Fitting a nanobody to a Sigma-24 (FecI-like) protein

A surface that mixes greasy side chains with acids, bases and amides poses a chemical problem: a binder must cover the nonpolar parts without stranding polar groups that were content in water. The largely helical site studied here, on a Sigma-24 (FecI-like) protein from Lentisphaera, was such a surface. All structures and binding effects described below were computed, and none was measured.

The target, possibly one domain of the protein, was: MSQENHDDILRQAFSYRQILVSYAYTLSCDWNFAQDAFQETLIALHHKVDDLDLETLLPWMKRVVRNKTVDIIRKQSRQTKVQEKMAELIDSNFDGQSHSQTKLEVQAQHKALYSCMQNLRDDARQLILAFYQDRKSCVDLAQELSRSENALRLLLSRTRQTLRICIKNKLEVKS

The starting nanobody, 113 residues long, was: DVQLVESGGGLVQPGGSLRLSCAASESSLKFWDMAWYRQGPGEQRELVAVISFQGSTKYADSVKGRFTISRDNAKNMVYLLMSNLRPEDTAVYYCNRYRFGPWGQGTQVTVSS

A model of the two together, with the target as the first chain:
Amino acid sequence: MSQENHDDILRQAFSYRQILVSYAYTLSCDWNFAQDAFQETLIALHHKVDDLDLETLLPWMKRVVRNKTVDIIRKQSRQTKVQEKMAELIDSNFDGQSHSQTKLEVQAQHKALYSCMQNLRDDARQLILAFYQDRKSCVDLAQELSRSENALRLLLSRTRQTLRICIKNKLEVKS
Amino acid sequence: DVQLVESGGGLVQPGGSLRLSCAASESSLKFWDMAWYRQGPGEQRELVAVISFQGSTKYADSVKGRFTISRDNAKNMVYLLMSNLRPEDTAVYYCNRYRFGPWGQGTQVTVSS
Repeated sequence: MSQENHDDILRQAFSYRQILVSYAYTLSCDWNFAQDAFQETLIALHHKVDDLDLETLLPWMKRVVRNKTVDIIRKQSRQTKVQEKMAELIDSNFDGQSHSQTKLEVQAQHKALYSCMQNLRDDARQLILAFYQDRKSCVDLAQELSRSENALRLLLSRTRQTLRICIKNKLEVKS
Repeated sequence: DVQLVESGGGLVQPGGSLRLSCAASESSLKFWDMAWYRQGPGEQRELVAVISFQGSTKYADSVKGRFTISRDNAKNMVYLLMSNLRPEDTAVYYCNRYRFGPWGQGTQVTVSS
């Protein structure tokens, strides 16, 4: 393989960044995972460049980025579930604009959520986690905790409101 | 549903040690207060140890100084190191989010000569 062919392949691989990161994002629903999978694909490319040409490059990179994304998901799936449910809580404050958010917007929401979760009382924090992370209903929680269903609904409502206000304030400070 | 899997139990001589492990497969334990419980033959399940999401610990009087609860959030694991075991520590040990259910299968610890 010539050095010119080698350089052409590397140049073309960088041009596929947006497509491949978006593809990995559709698989992982996490921009950090998608970026990591792309970087690992570039590392793998440096070891395989002599076996590829411009026609085989994109099919190869798509296969590799998918495999790397799946490996990352298997390691980190527990955090993704929490983020999905709590992001739904956050998104209730935004009028459903844009279908995709930037990496910075998602990271800022995640950071704000975790910061605000740390400031909750223990019972409120665990209740919101049971509801959103474990997908338990207020009926299930009332039976499990031997508490009034109406009291739990009130606590959940207050906790959601506390989190919504806390998250909104943290995101607005950045502007 | 969250599934918590306990392991590390076994048969041990009095004075021996065991380390129990608790793994979650589908949900992060990071913000949860976590606890170990045990249930001896014909007895009610009792609280053994609690570890808060920030790492503070609390123990039943019967195990203070002998048992150590710990957590590793990066591995999504909670542990119970049991030292100087006694026959009365014989029980099925369960891990869960503090004051929540449902209960898994647990891991049997048997202390006998």

Numbering runs sequentially along each chain, not by an antibody convention. Initially, the binder's CDR1 loop lay along the target from Tyr114 to Gln133, CDR2 met Gln118 and Arg125, and CDR3 reached from Gln126 to Leu145. A script chose the edits, applying each round's to the current lead, the best design so far.

Round 1 tried F100E in CDR3, and it ranked worse. The binder's Phe100 had rested against the target's Gln126, Ala130, Leu141 and Leu145, whereas the variant could not be placed reliably. A carboxylate probably suited this mostly nonpolar patch poorly, especially with the target's Glu144 nearby.

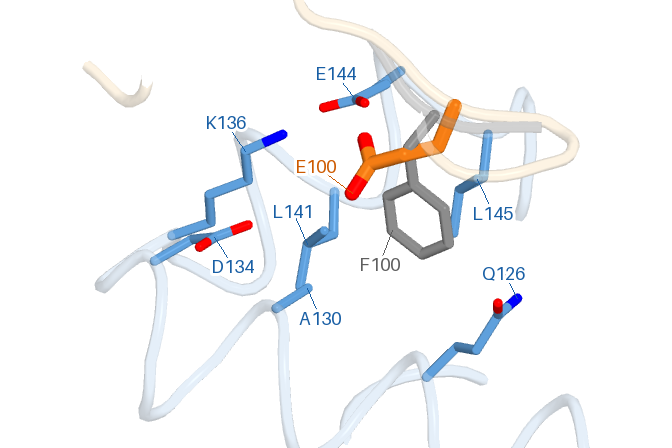
F100E laid onto the earlier pose near Ala130, Leu141 and Leu145, with the old side chain gray, the new one orange and target residues blue. Throughout, dashed lines are the polar contacts of just the one model drawn; the text follows the consensus of the predictions, so the two can differ.

In round 2, D33S in CDR1 ranked about the same and was not kept. Asp33 had formed a salt bridge with the target's Arg125 but sat close to the like-charged Asp122. Serine gave up the bridge and hydrogen-bonded to Asp122, so lost attraction and relieved repulsion may have cancelled.

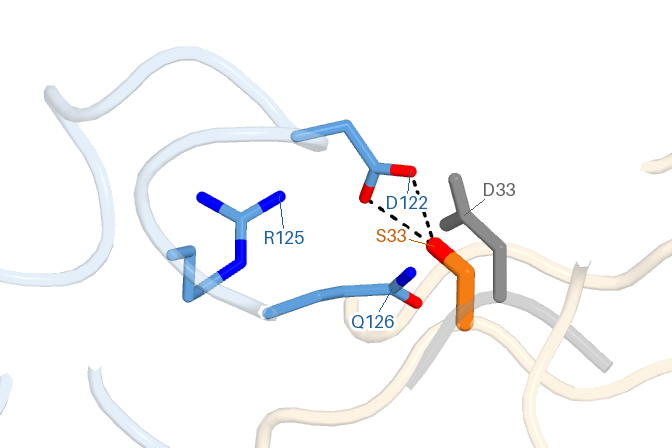
D33S beside the target's Asp122, Arg125 and Gln126.

Round 3 paired K30L in CDR1 with F53Y in CDR2, leaving the ranking essentially unchanged. Leu30 reached the target's Tyr114, where lysine had made no steady contact. Tyr53 kept phenylalanine's contacts with Gln118 and Arg125 and added a hydrogen bond to the Gln118 backbone. These additions brought no clear benefit, and neither edit was retained.

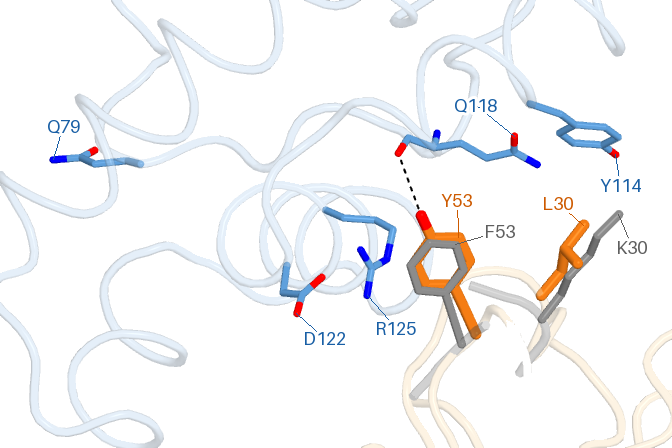
K30L and F53Y with the target's Tyr114, Gln118 and Arg125.

The CDR3 edits R97Q and R99V ranked worse in round 4. Arg97 had made a salt bridge to the target's Asp134, while Arg99 only grazed Leu145. The variant's position was uncertain. Losing the bridge seemed the likelier cause, though the pair could not be separated.

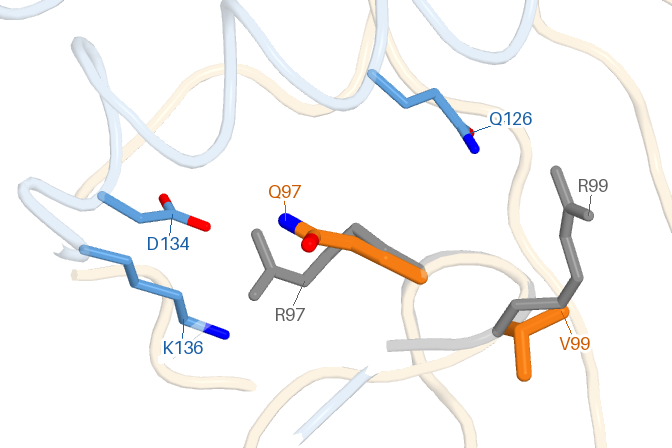
R97Q and R99V laid onto the earlier pose near the target's Asp134 and Lys136.

With F31L in CDR1, round 5 ranked better and supplied the current lead. Phe31 had touched the target's Tyr114, Met117, Gln118, Arg125 and Leu129. Leucine kept Tyr114, Met117, Leu129 and the backbone hydrogen bond to Arg125, and also reached Phe94. Nearby, the binder's Lys30 met Tyr114 and Trp32 hydrogen-bonded to Gln133, suggesting that a smaller nonpolar side chain let the loop settle more closely.

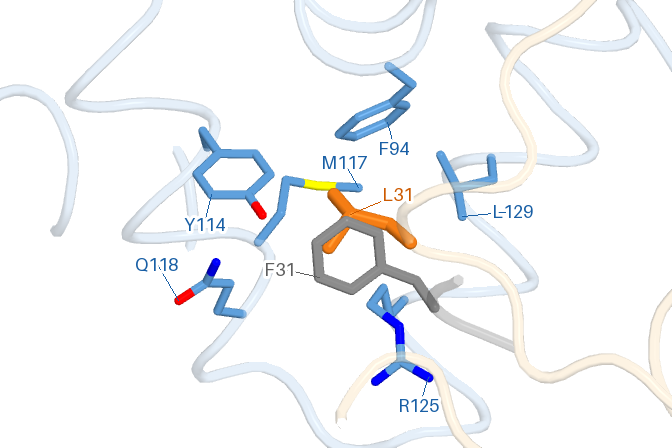
F31L among the target's Phe94, Tyr114, Met117 and Leu129.

Round 6 combined S28K and D33N in CDR1; the result ranked better, and both were carried forward. Lys28 simply preserved serine's backbone hydrogen bond to the target's Gln133. Asn33 held on to Gln126 and replaced aspartate's mixed electrostatics with hydrogen bonds to both Asp122 and Arg125. An amide can donate and accept, which plausibly suited these oppositely charged neighbours, although neither edit was tested alone.

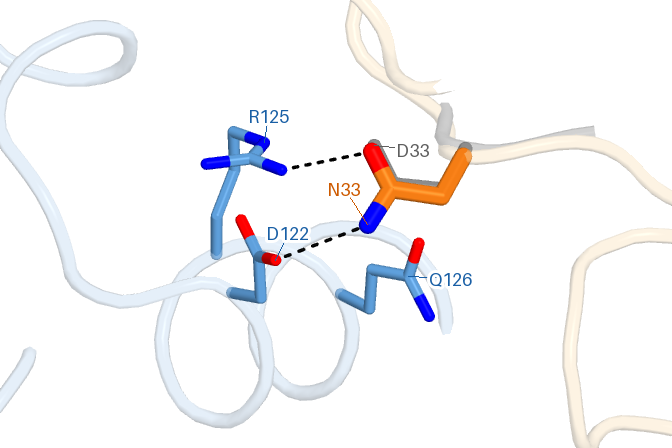
D33N with the target's Asp122, Arg125 and Gln126.

L31I and Y98W, tried together in round 7, ranked far worse. Leu31 had nestled against the target's Tyr114, Met117 and Leu129, and Tyr98 in CDR3 had hydrogen-bonded through its backbone to Gln126. No dependable binding arrangement emerged. Isoleucine's branching near the backbone or tryptophan's bulk could have been responsible.

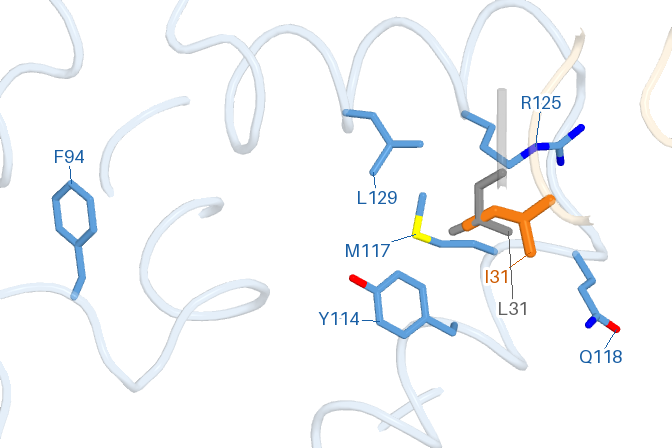
L31I near the target's Tyr114, Met117 and Leu129.

Round 8 made the edit F100Y, which ranked far worse. Phenylalanine had lain against the target's Gln126, Ala130 and Leu145, but with one added hydroxyl the complex could no longer be modelled with confidence. The patch may have offered that group neither room nor a suitable partner.

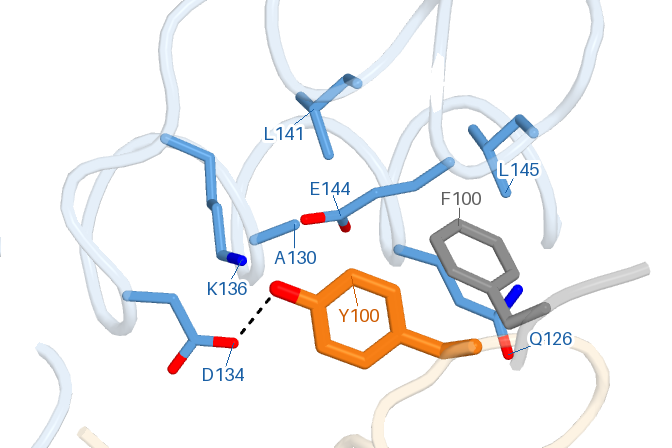
F100Y near the target's Gln126, Ala130 and Leu145.

In round 9, W32N in CDR1 ranked far worse. Trp32 had covered the target's Gln126, Leu129 and Ala130 and hydrogen-bonded to Gln133. The variant had no well-defined placement, presumably because a small amide could not replace the broad face of an indole.

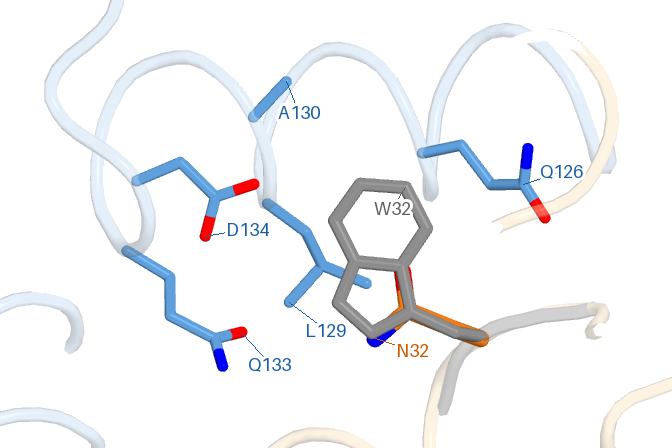
W32N laid onto the earlier pose by the target's Leu129, Ala130 and Gln133.

Round 10 brought S27H and W32F into CDR1, and the design ranked far worse. His27 touched the target's Gln133 without serine's hydrogen bond. Phe32 kept Gln126 and Leu129 but lost Ala130 and tryptophan's hydrogen bond to Gln133, while the binder's Gly101 let go of Lys136. An aromatic ring alone may have been insufficient at position 32, but His27 could share the blame.

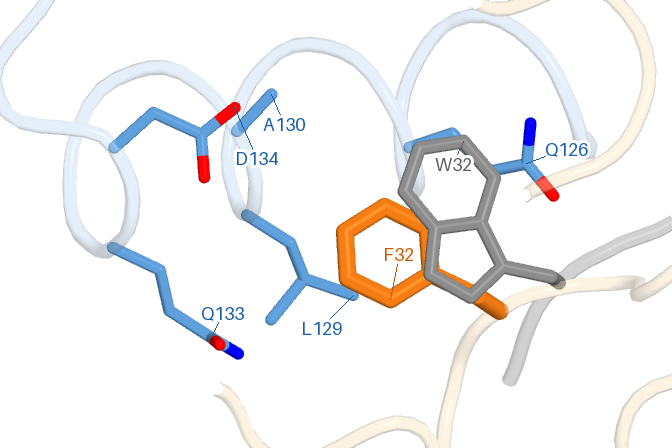
W32F with the target's Gln126, Leu129, Ala130 and Gln133.

K30I in CDR1 and Q54R in CDR2 ranked better in round 11, and the pair joined the current lead. Ile30 leaned on the target's Tyr114, as lysine had by then. Gln54 had lacked a steady partner, whereas arginine hydrogen-bonded to both the backbone and side chain of Gln118. Arginine's reach and a greasier neighbour for Tyr114 were both plausible contributors.

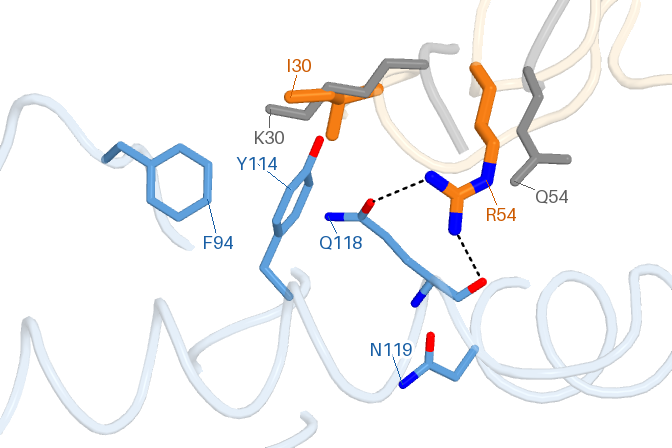
K30I and Q54R near the target's Tyr114 and Gln118.

Round 12 tested R97L, which ranked far worse. Leucine could not reproduce arginine's salt bridge to the target's Asp134, and the nanobody found no convincing position. Arginine had also been near the like-charged Lys136, but removing that repulsion apparently did not compensate for losing the bridge.

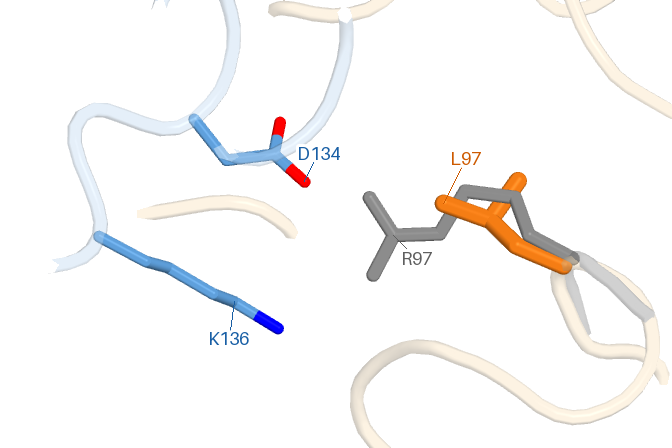
R97L laid onto the earlier pose beside the target's Asp134 and Lys136.

F100R ranked far worse in round 13. Phenylalanine's contacts with the target's Gln126, Ala130 and Leu145 gave way to an unresolved binding mode. With glutamate and tyrosine also disfavored, the patch appeared to resist polar groups, whatever their charge.

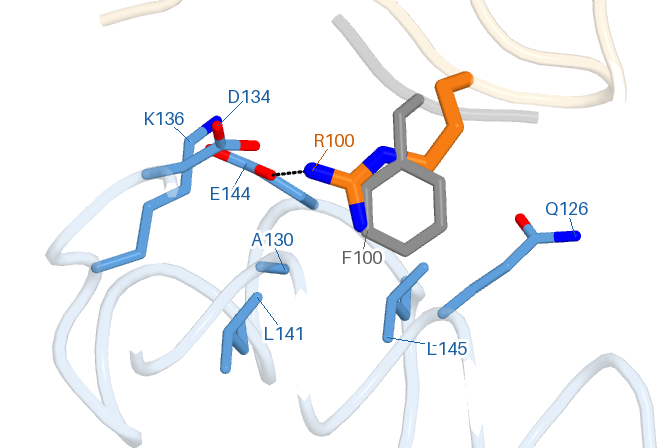
F100R near the target's Ala130, Glu144 and Leu145.

The edit in round 14, F100I, ranked worse. Isoleucine retained the target's Leu145 but lost Gln126 and Ala130. Elsewhere in the binder, Trp32 regained its hydrogen bond to Gln133, but Gly101 lost its bond to Glu144 and Arg54 its bond to the Gln118 side chain. Being nonpolar was evidently not enough; the flat ring probably spanned the patch better.

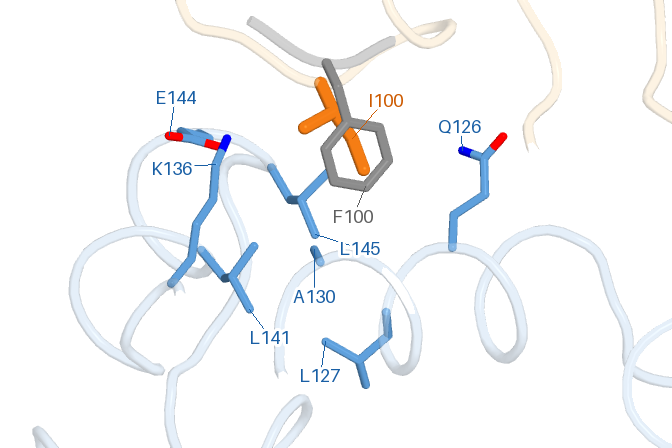
F100I with the target's Gln126, Ala130 and Leu145.

Round 15 joined R54Y with R99Q and ranked far worse. Arg54 had hydrogen-bonded to the target's Gln118, and Arg99 had merely brushed Leu145; the variant could not be positioned with any certainty. Losing the Gln118 bonds may have mattered, but both rounds that replaced Arg99 fared poorly, so its sparse contacts did not prove it dispensable.

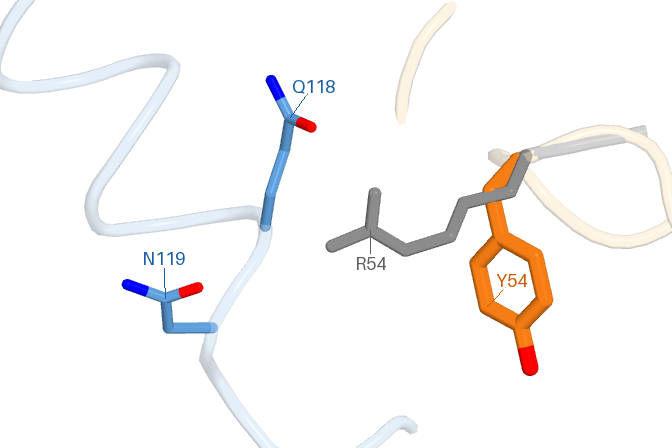
R54Y laid onto the earlier pose near the target's Gln118 and Asn119.

In round 16, L31V ranked far worse. Leucine had reached the target's Tyr114, Met117 and Leu129, while valine yielded no trustworthy complex. Valine is shorter and, like isoleucine, branches at the beta carbon, so this spot seemed to need a side chain that extends before it widens.

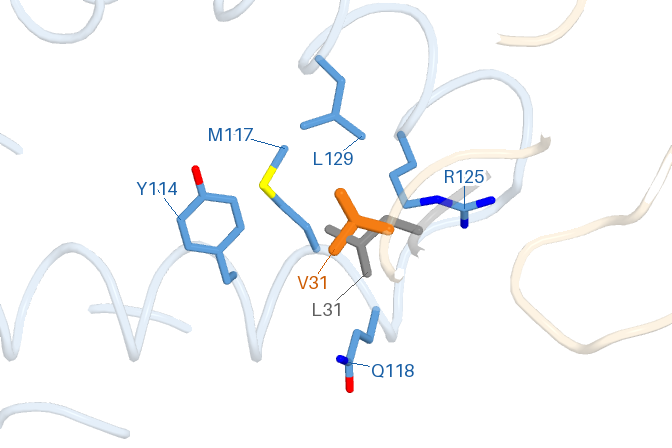
L31V near the target's Tyr114, Met117 and Leu129.

Round 17 introduced R97K, which ranked better and became the current lead. Lysine kept the salt bridge to the target's Asp134 without arginine's close approach to Lys136. Its more compact charged tip probably preserved the attraction with less repulsion. The gain came even though the binder's Arg54 lost its bond to the Gln118 side chain.

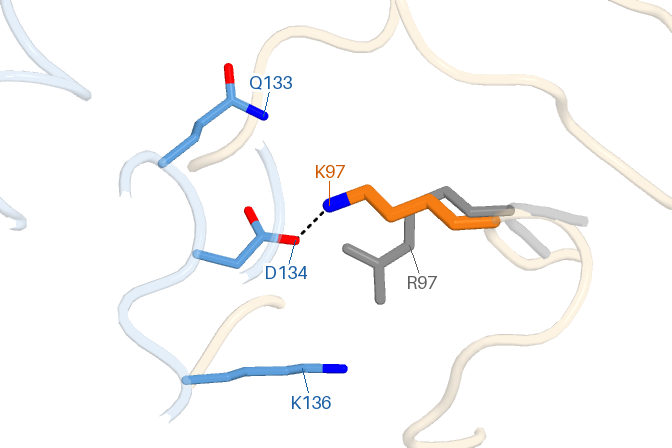
R97K with the target's Asp134 and Lys136.

F53L in CDR2 and G101L in CDR3 ranked worse in round 18. Leu53 touched the target's Gln118 and Arg125, as phenylalanine had. Leu101 rested against Glu144 but lacked glycine's backbone hydrogen bonds to Lys136 and Glu144. A side chain there may have disturbed the loop's shape, though losing the ring at 53 could also have counted.

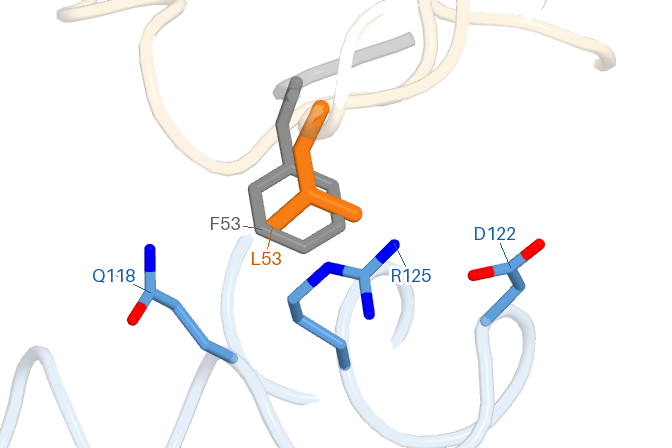
F53L beside the target's Gln118 and Arg125.

The best design overall came from round 17 and carried S28K, K30I, F31L, D33N, Q54R and R97K. It ranked far better than the start, with a confidently predicted interface.

Its sequence was: DVQLVESGGGLVQPGGSLRLSCAASESKLILWNMAWYRQGPGEQRELVAVISFRGSTKYADSVKGRFTISRDNAKNMVYLLMSNLRPEDTAVYYCNKYRFGPWGQGTQVTVSS

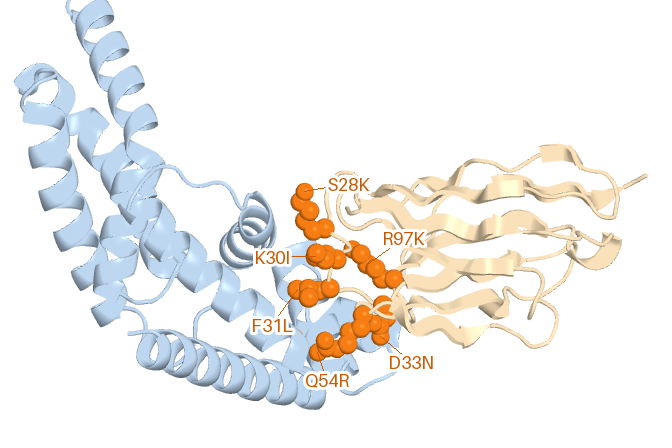
The final complex, with the target pale blue, the binder pale orange and side chains that differ from the start as orange spheres.

The predictions favored nonpolar side chains of particular shapes at the heart of the interface: the binder's Leu31 against the target's Tyr114 and Met117, Trp32 across Gln126, Leu129 and Ala130, and Phe100 on the patch running from Ala130 to Leu145. Around them, they favored a positive charge at 97, preferably lysine, for the target's Asp134. With less certainty, because the edits came in pairs, they supported a neutral amide at 33 between Asp122 and Arg125, isoleucine at 30 beside Tyr114, and arginine at 54 reaching Gln118. Keeping the binder's Ser27, Gly101 and a ring at 53 also looked prudent.

The changes predicted to be best avoided were beta-branched residues at 31, smaller replacements for Trp32, polar, charged or branched replacements for Phe100, and loss of the charge at 97.